# Fitting a nanobody to a helix and its neighbouring strands

A protein surface that mixes greasy side chains with charged ones poses an awkward chemical problem. Covering the hydrophobic parts is favourable, but any polar group buried along the way loses its water and needs a new partner. The site considered here has that mixture, spread over a helix, nearby strands and loops. It belongs to a peptidase S24/S26A/S26B/S26C domain-containing protein from Paracholeplasma, and the sequence may represent just one domain.

Target sequence: MIINNETLMPLIIESLNEGKLTSFKVKGQSMWPFYKDGKTSVYLKKSTYKKNDVVLFKYKGSYYLHRIKKINQHLVVCRGDGSLYKEFPNKSDIYGKVVFYEHNNKKKEEASITHQFIVCFYGLIPFKKLLFRVFK

The binder was a 120-residue nanobody, with three variable loops (CDR1, CDR2 and CDR3) mounted on a framework.

Starting nanobody: QVQLQESGGGLVQAGGSLRLSCAASGSTSSIAWVGWYRQAPGKEREQVAGISRRGRTNYADSVKGRFTISRDNDTVYLQMNSLKPEDTAVYYCAAIVYGDVVRLDGPDYWGQGTQVTVSS

The predicted pose of the binder on its target:
């Protein structure tokens, strides 16, 4: 990795705070099946947030790029699409949301009606532990 | 576009000091971050130090306390003190720039490199 994590995250946050559209390649499997490790580039902007947005946030000393499962005045609940574990970040620790992502130069809007429909159907699939073992 | 030119390399005795300079030209207002990298023969290129547009600095553990990165306008400096033979390498300046999209997959621009040789 040519840019280390100590450099990367502050630069992402600074760029988002300046209102820039900011891109990086996803690492890890926590957003399977929608974001692919080492293949998906995500494009983020600082914004207001709602359920099903994928957000960059800090939680318990670590940084995550995960989906909002619930959000109200007092609570934010996040989870990776390919993860069993939830996070509960403070709203002040959310730095931006994914506007769109790319696979093989094909752009997919996070907020599009068709994509949100697929995300909703995916969320209804039971037995996520087995799903991850077999298909992930 | 941004061009980066390193200078200040050379031969120095162990325990000595050198100051590297990275002069940026072109669209320098778009620079978000400048870093110094080094590559010894047969080794992978590694990040040594970096400085953000807002002045936030970072250092590799192997150089912390000995090297200091600083910026004056469009020139970034790397002050290298208490040099050791293992610091011998080609040192590269690199930049990440703002554009329509800020891409953080790696530096956007690189200099040609400057040789630093530390004799024992």
């Amino acid at each position: 990795m040519i840019i280390n994590n100590e450099t990367l995250m502050p630069l992402i946050i600074e760029s988002l705070n300046e209102g820039k559209l900011t891109s990086f390649k996803v690492k890890g499997q926590s957003m399977w099946p929608f974001y692919k490790d080492g293949k998906t580039s995500v494009y983020l902007k600082k914004s207001t947030y709602k359920k099903n947005d994928v957000v960059l946030f800090k939680y318990k000393g670590s940084y995550y790029l995960h989906r909002i499962k619930k959000i109200n005045q007092h609570l934010v609940v996040c989870r990776g699409d390919g993860s069993l574990y939830k996070e509960f970040p403070n709203k002040s620790d959310i730095y931006g949301k994914v506007v769109f992502y790319e696979h093989n130069n094909k752009k997919k809007e996070e907020a599009s009606i068709t994509h949100q429909f697929i995300v909703c159907f995916y969320g209804l699939i039971p037995f996520k532990k087995l799903l991850f073992r077999v298909f992930k | 576009q941004v061009q980066l030119q390193e200078s200040g390399g050379g031969l120095v005795q162990a325990g000595g000091s050198l100051r590297l300079s990275c002069a940026a030209s072109g669209s320098t207002s778009s620079i978000a971050w400048v870093g110094w990298y080094r590559q010894a023969p047969g080794k992978e290129r590694e990040q040594v130090a970096g400085i953000s547009r807002r002045g936030r600095t970072n250092y590799a553990d192997s150089v912390k306390g000995r090297f200091t990165i600083s910026r004056d306008n469009d020139t970034v400096y790397l002050q290298m003190n208490s040099l050791k033979p293992e610091d011998t390498a080609v040192y590269y300046c690199a930049a990440i720039v703002y554009g329509d999209v800020v891409r953080l997959d790696g530096p956007d621009y690189w200099g040609q490199g400057t040789q630093v040789t530390v004799s024992s």

Residues are numbered sequentially along each chain, not by an antibody convention. Every structure, and every gain, loss or neutral effect described here, is a computational estimate. Each trial mutated the baseline, meaning the best design so far. The first baseline was the starting nanobody, which could not be placed reliably on the target.

## Trial 1: N58→Q, V102→K, D105→P

With N58→Q in CDR2 and V102→K and D105→P in CDR3, the modelled interface deteriorated. The mutations lengthened an amide, swapped a small hydrophobic group for a positive charge, and replaced an acid with rigid proline. Neither design had a dependable pose, so contacts could not explain the decline. The baseline stayed.

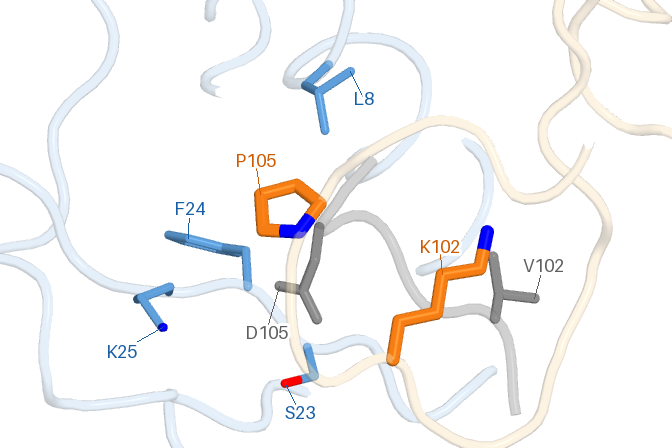
V102→K and D105→P near target L8, S23, F24 and K25, with the old binder laid onto the new pose, old side chains in gray, new ones in orange and target residues in blue. Dashes in these pictures mark polar contacts in a single prediction; the discussion ignores those that don't recur across predictions.

## Trial 2: W33→H, N58→H, Y98→N

This trial combined W33→H in CDR1, N58→H in CDR2 and Y98→N in CDR3, and the modelled interface deteriorated. Two large aromatics had become smaller and more polar, but with the placement still uncertain, no lost contact could be blamed. The mutations were dropped.

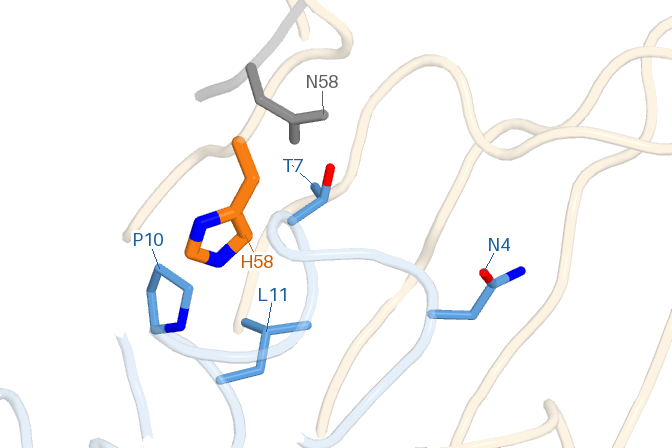
N58→H with target N4, T7, P10 and L11.

## Trial 3: W33→F, R56→K, L104→F

The modelled interface improved with W33→F in CDR1, R56→K in CDR2 and L104→F in CDR3. A credible pose now emerged. Binder F33 rested against L8 and L11 of the target helix, while K56 lay against P10. Binder F104 nestled among helix residues L8, L11, I12 and S15 and strand residue T22, and its backbone hydrogen-bonded to that of target S23.

The phenyl rings plausibly suited the helix's hydrophobic face, with F104 also bridging to the strand. No mutation could be credited individually, and all three entered the baseline.

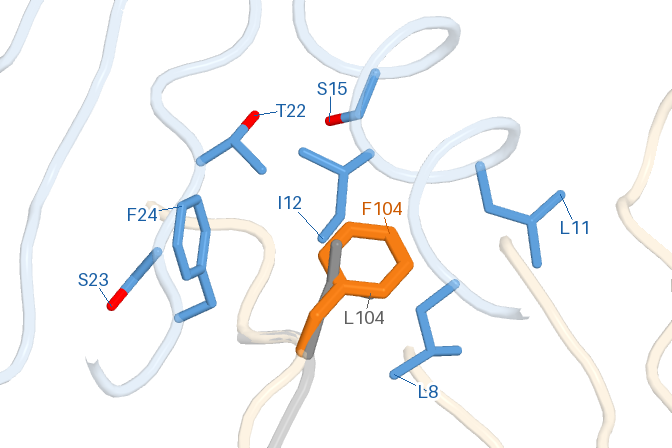
L104→F with target L8, L11, I12, S15, T22, S23 and F24.

## Trial 4: R103→S, F104→V, D105→L

Three adjacent CDR3 mutations, R103→S, F104→V and D105→L, made the modelled interface deteriorate sharply. In the baseline, R103 touched and hydrogen-bonded to target Y43, and F104 lay between helix and strand. D105 sat against target F24 and K25 and hydrogen-bonded to S41.

The variant had no reliable pose. Serine and valine have much less reach than the residues they replaced, and leucine's side chain cannot hydrogen-bond, so any of the three could have contributed. None was kept.

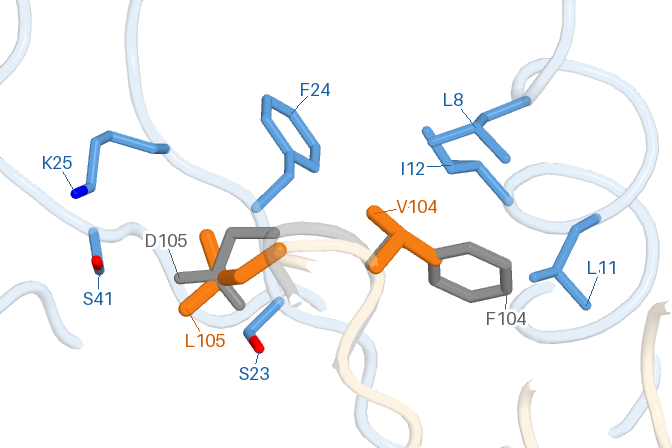
F104→V and D105→L with target L8, L11, I12, S23, F24, K25 and S41.

## Trial 5: R103→I

On its own, R103→I in CDR3 caused the modelled interface to deteriorate. The pose became uncertain. Arginine had offered target Y43 both a long side chain to lean on and a hydrogen bond, whereas isoleucine offers only a short hydrocarbon surface. Reach or polarity therefore seemed to matter, and R103 stayed.

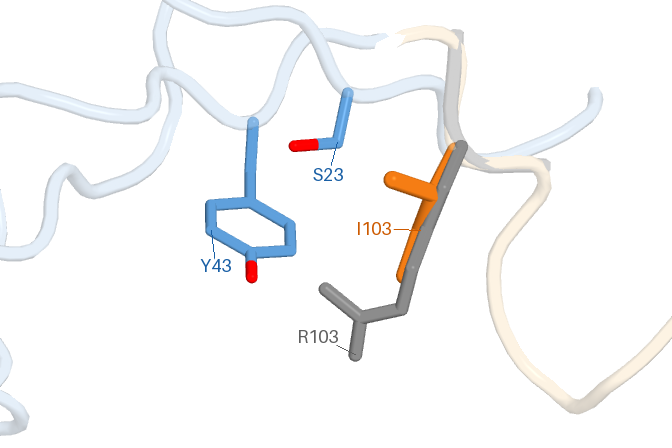
R103→I with target S23 and Y43.

## Trial 6: S52→Y

After S52→Y in CDR2, the modelled interface held roughly level. Serine had hydrogen-bonded to target E14. Tyrosine instead reached the backbone of T7 with a hydrogen bond and lay against P10 and L11.

Elsewhere, binder F33 gained contact with T7, I96 met L11, and Y98 hydrogen-bonded to E14. In exchange, binder R54 lost its salt bridge to target E18, and N58 lost its hold on T7. The gains and losses apparently cancelled, and the baseline kept S52.

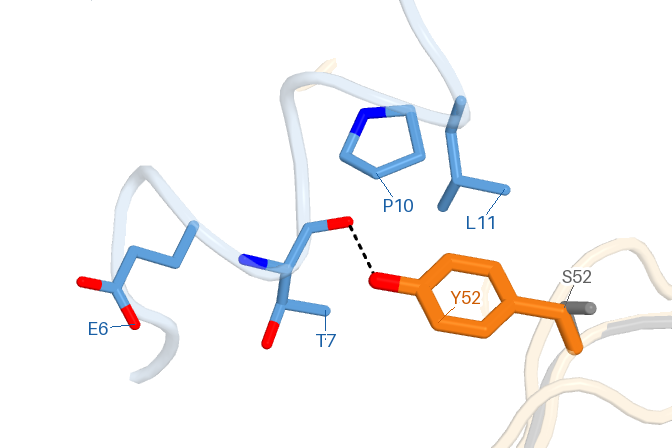
S52→Y near target E6, T7, P10 and L11, with the old binder laid onto the new pose.

## Trial 7: F104→L, D105→E

Pairing F104→L with D105→E in CDR3 led to a large deterioration of the modelled interface. No trustworthy pose remained. Leucine, the starting residue, lacks the broad ring that had spanned the target helix and T22. Glutamate kept the negative charge but carried it farther out, which may have spoiled the fit near S41. The two effects could not be separated, and both mutations were discarded.

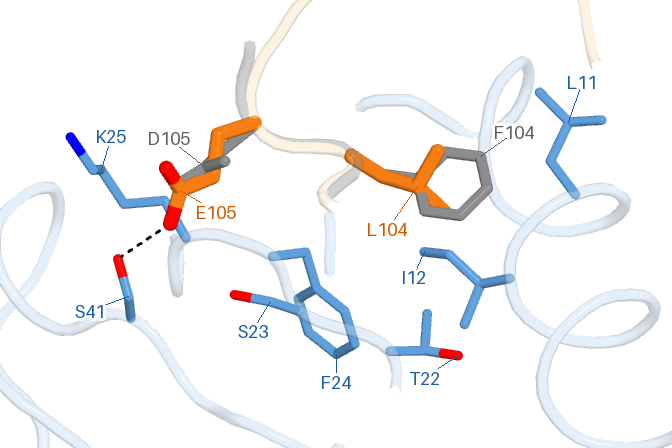
F104→L and D105→E with target L11, I12, T22, S23, F24, K25 and S41.

## Trial 8: S52→Y, N58→D

When S52→Y was combined with N58→D, also in CDR2, the modelled interface deteriorated. The baseline's S52 had bonded to target E14, and its N58 had touched T7 and bonded to that residue's backbone. The variant could not be placed with confidence.

Since Y52 alone had been neutral, suspicion fell on D58, at least in this pairing. A negative charge may be costly beside a helix face that is partly greasy and partly acidic. The baseline was unchanged.

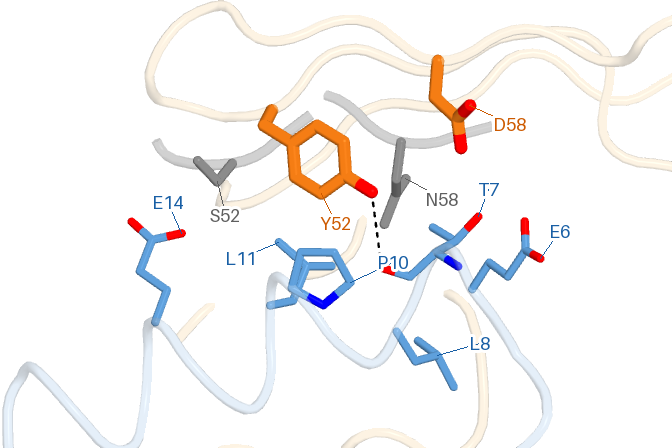
S52→Y and N58→D with target E6, T7, L8, P10, L11 and E14.

## Trial 9: R103→F

The modelled interface deteriorated when CDR3 received R103→F. Phenylalanine might in principle stack against target Y43, arginine's partner, but the pose was no longer dependable. Together with the isoleucine result, this suggested that hydrophobic bulk could not replace arginine's hydrogen bonding or charge. R103 remained.

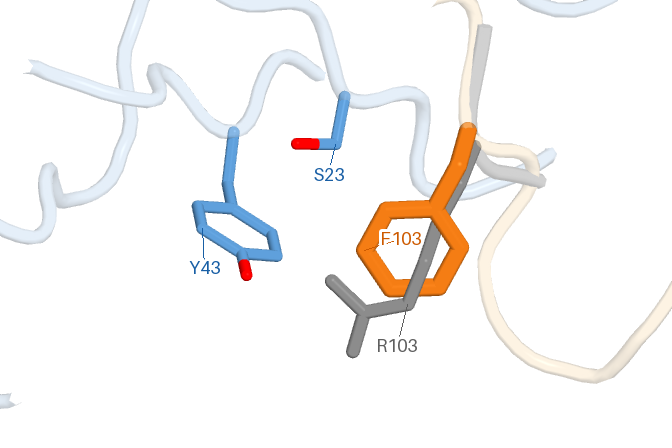
R103→F with target S23 and Y43.

## Trial 10: F33→L, V101→W

F33→L in CDR1 was tried with V101→W in CDR3, and the modelled interface deteriorated. F33 had covered target L8 and L11, while V101 had fitted against L21 and Y43. The new design lacked a settled pose. Leucine may have covered too little, or tryptophan may have been too bulky for valine's place. Neither was carried forward.

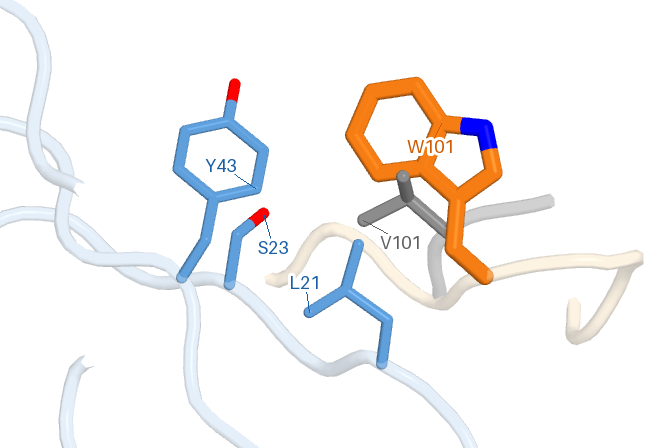
V101→W with target L21, S23 and Y43.

## Trial 11: D105→G

The single CDR3 mutation D105→G brought a deterioration of the modelled interface. Glycine removed the side chain that had met target F24, K25 and S41, and the placement became unreliable. Glycine also loosens a backbone, so the cause could have been lost contacts, a floppier loop or both. Aspartate was retained.

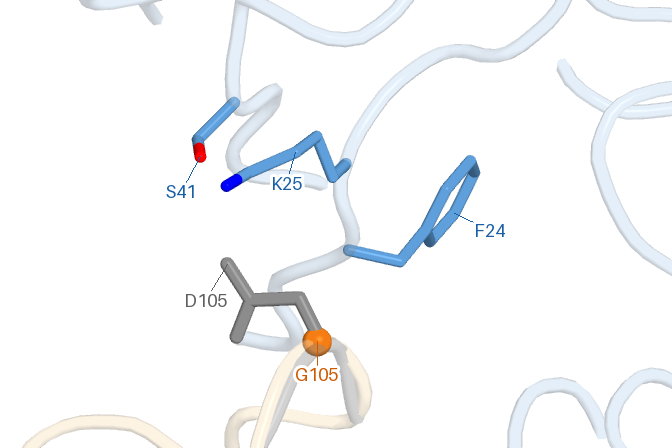
D105→G with target F24, K25 and S41.

## Trial 12: V102→E

With V102→E in CDR3, the modelled interface deteriorated badly. Valine had touched target K20 while its backbone hydrogen-bonded to the backbones of L21 and S23, much as neighbouring strands pair in a sheet.

Glutamate might have attracted K20, yet no convincing pose survived. Valine's β-branched side chain favours an extended backbone, so it may have helped hold CDR3 in shape for that pairing. V102 stayed.

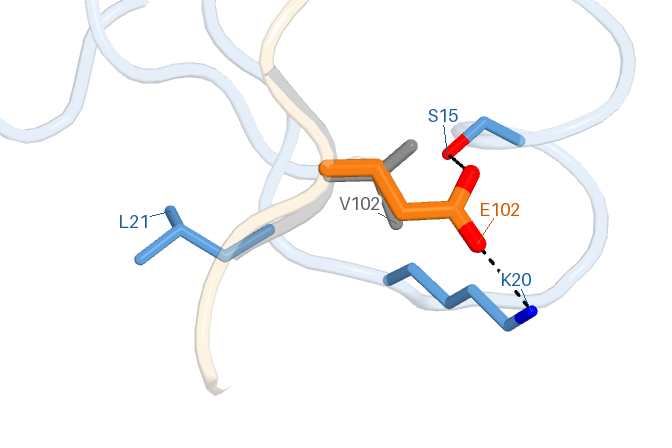
V102→E with target S15, K20 and L21.

## Trial 13: N58→I, G106→E

Introducing N58→I in CDR2 and G106→E in CDR3 improved the modelled interface greatly. Asparagine had touched target T7 and hydrogen-bonded to its backbone. Isoleucine gave up the bond, kept the contact and extended it to L11. Position 106 had no consistent target contact before or after.

The binder's framework also engaged the target's N-terminus: E44 lay against I2, and R45 and Q47 made backbone hydrogen bonds with it. Extra hydrophobic cover on the helix is a plausible explanation, but E106 could have helped indirectly by shaping CDR3. Both mutations joined the baseline.

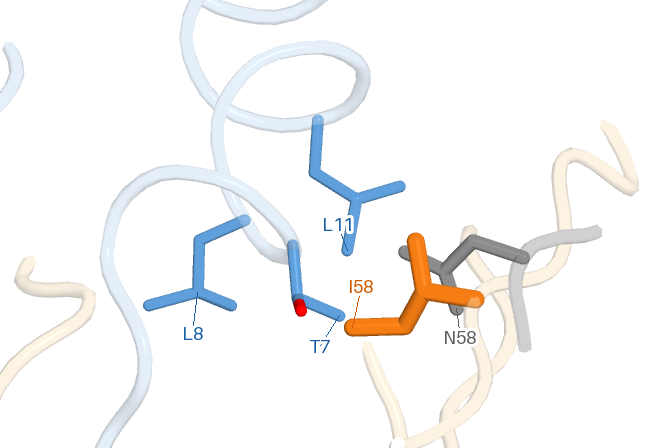
N58→I with target T7, L8 and L11.

## Trial 14: V34→T

V34→T in CDR1 left the modelled interface essentially unchanged. Threonine resembles valine in shape, with a hydroxyl in place of a methyl. Neither residue made lasting contact with the target, which probably explains the indifference. The baseline kept valine.

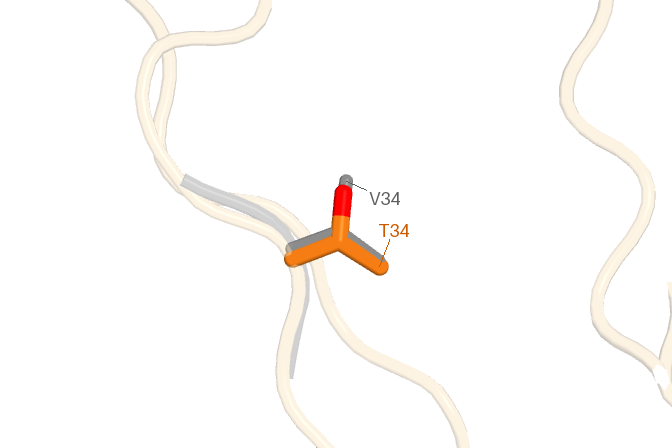
V34→T, with no target residue close enough to be drawn.

## Trial 15: V102→F, D105→F

A steep deterioration of the modelled interface followed the CDR3 mutations V102→F and D105→F. In the baseline, V102 still touched target K20 and paired with the backbones of L21 and S23. D105 still lay against F24 and K25, though its bond to S41 was no longer evident.

With both rings present, the pose was uncertain. Crowding along the target strand or a distorted loop could account for this, and either mutation might be responsible. Both were dropped.

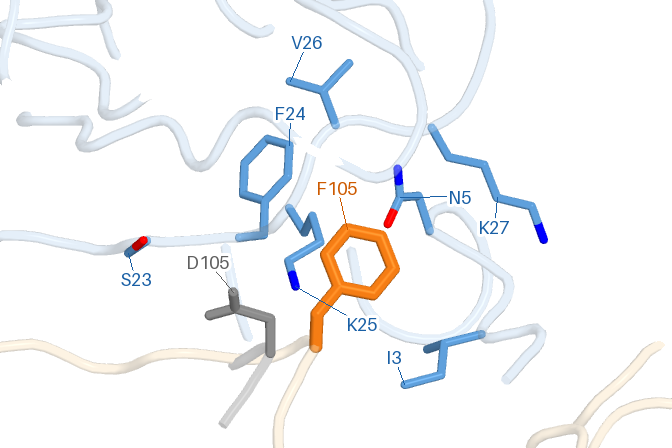
D105→F with target I3, N5, S23, F24, K25, V26 and K27.

## Trial 16: G50→I

The modelled interface improved substantially with G50→I in CDR2. Glycine had made no persistent target contact, whereas isoleucine reached L11, and binder F33 gained contact with S15. The new side chain probably filled empty space over a leucine already bordered by binder F33, I58 and F104. Because the mutation came alone, the gain was its own, and it was kept.

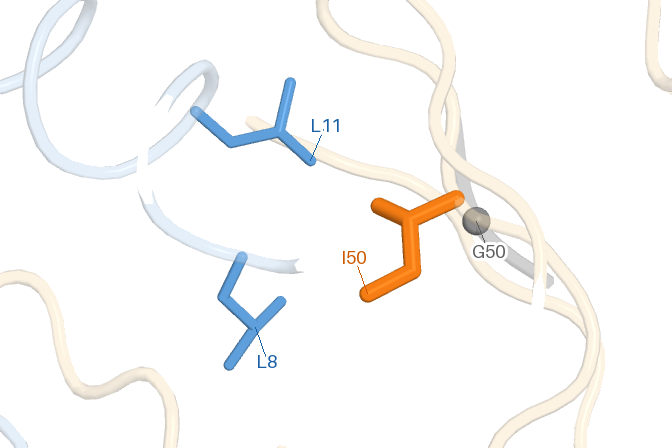
G50→I with target L8 and L11.

## What the predictions favor at this site

The design from trial 16 was the best overall, carrying W33→F, G50→I, R56→K, N58→I, L104→F and G106→E. Its modelled interface was confidently placed and much improved over the start, although real binding remains unknown.

Final nanobody: QVQLQESGGGLVQAGGSLRLSCAASGSTSSIAFVGWYRQAPGKEREQVAIISRRGKTIYADSVKGRFTISRDNDTVYLQMNSLKPEDTAVYYCAAIVYGDVVRFDEPDYWGQGTQVTVSS

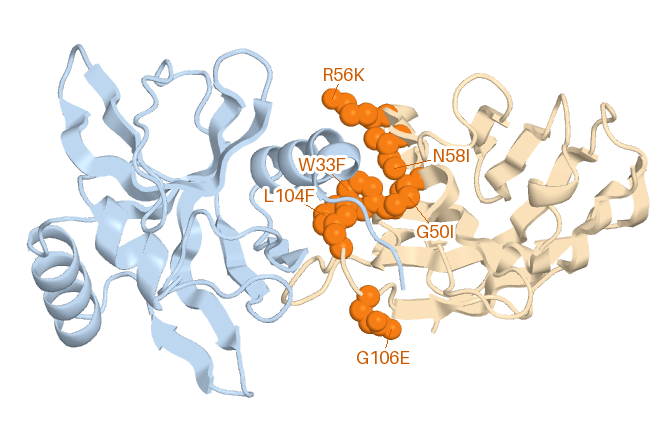
The whole final complex, with the target in pale blue, the binder in pale orange and side chains that differ from the start as orange spheres.

The predictions favor hydrophobic cover for the target helix, centred on L11. Binder F33, I50, I58 and F104 supplied it, with K56 lying along P10 and L11 and F104 reaching across to T22. Of these, only I50 was tested in isolation. At the helix's acidic edge, the model kept polar partners: binder S52 for target E14, and R54 for E18.

Along the target strand, the predictions favor an extended CDR3 whose backbone pairs with L21 and S23. That meant compact valines at binder positions 101 and 102, and an arginine at 103 able to hydrogen-bond to target Y43. Aspartate was also preferred at 105, although it was not among the final contacts, so its role may be partly structural. The framework completed the interface, with Y37, R45 and W110 around target M1 and the backbones of R45 and Q47 bonded to I2.

The changes to avoid, by these predictions, are an acid at binder position 102, a hydrophobic replacement for R103 and glycine at 105. Evidence from combined mutations also argues, less firmly, against shrinking F33 or F104, adding bulk at 101, 102 or 105, and placing an acid at 58.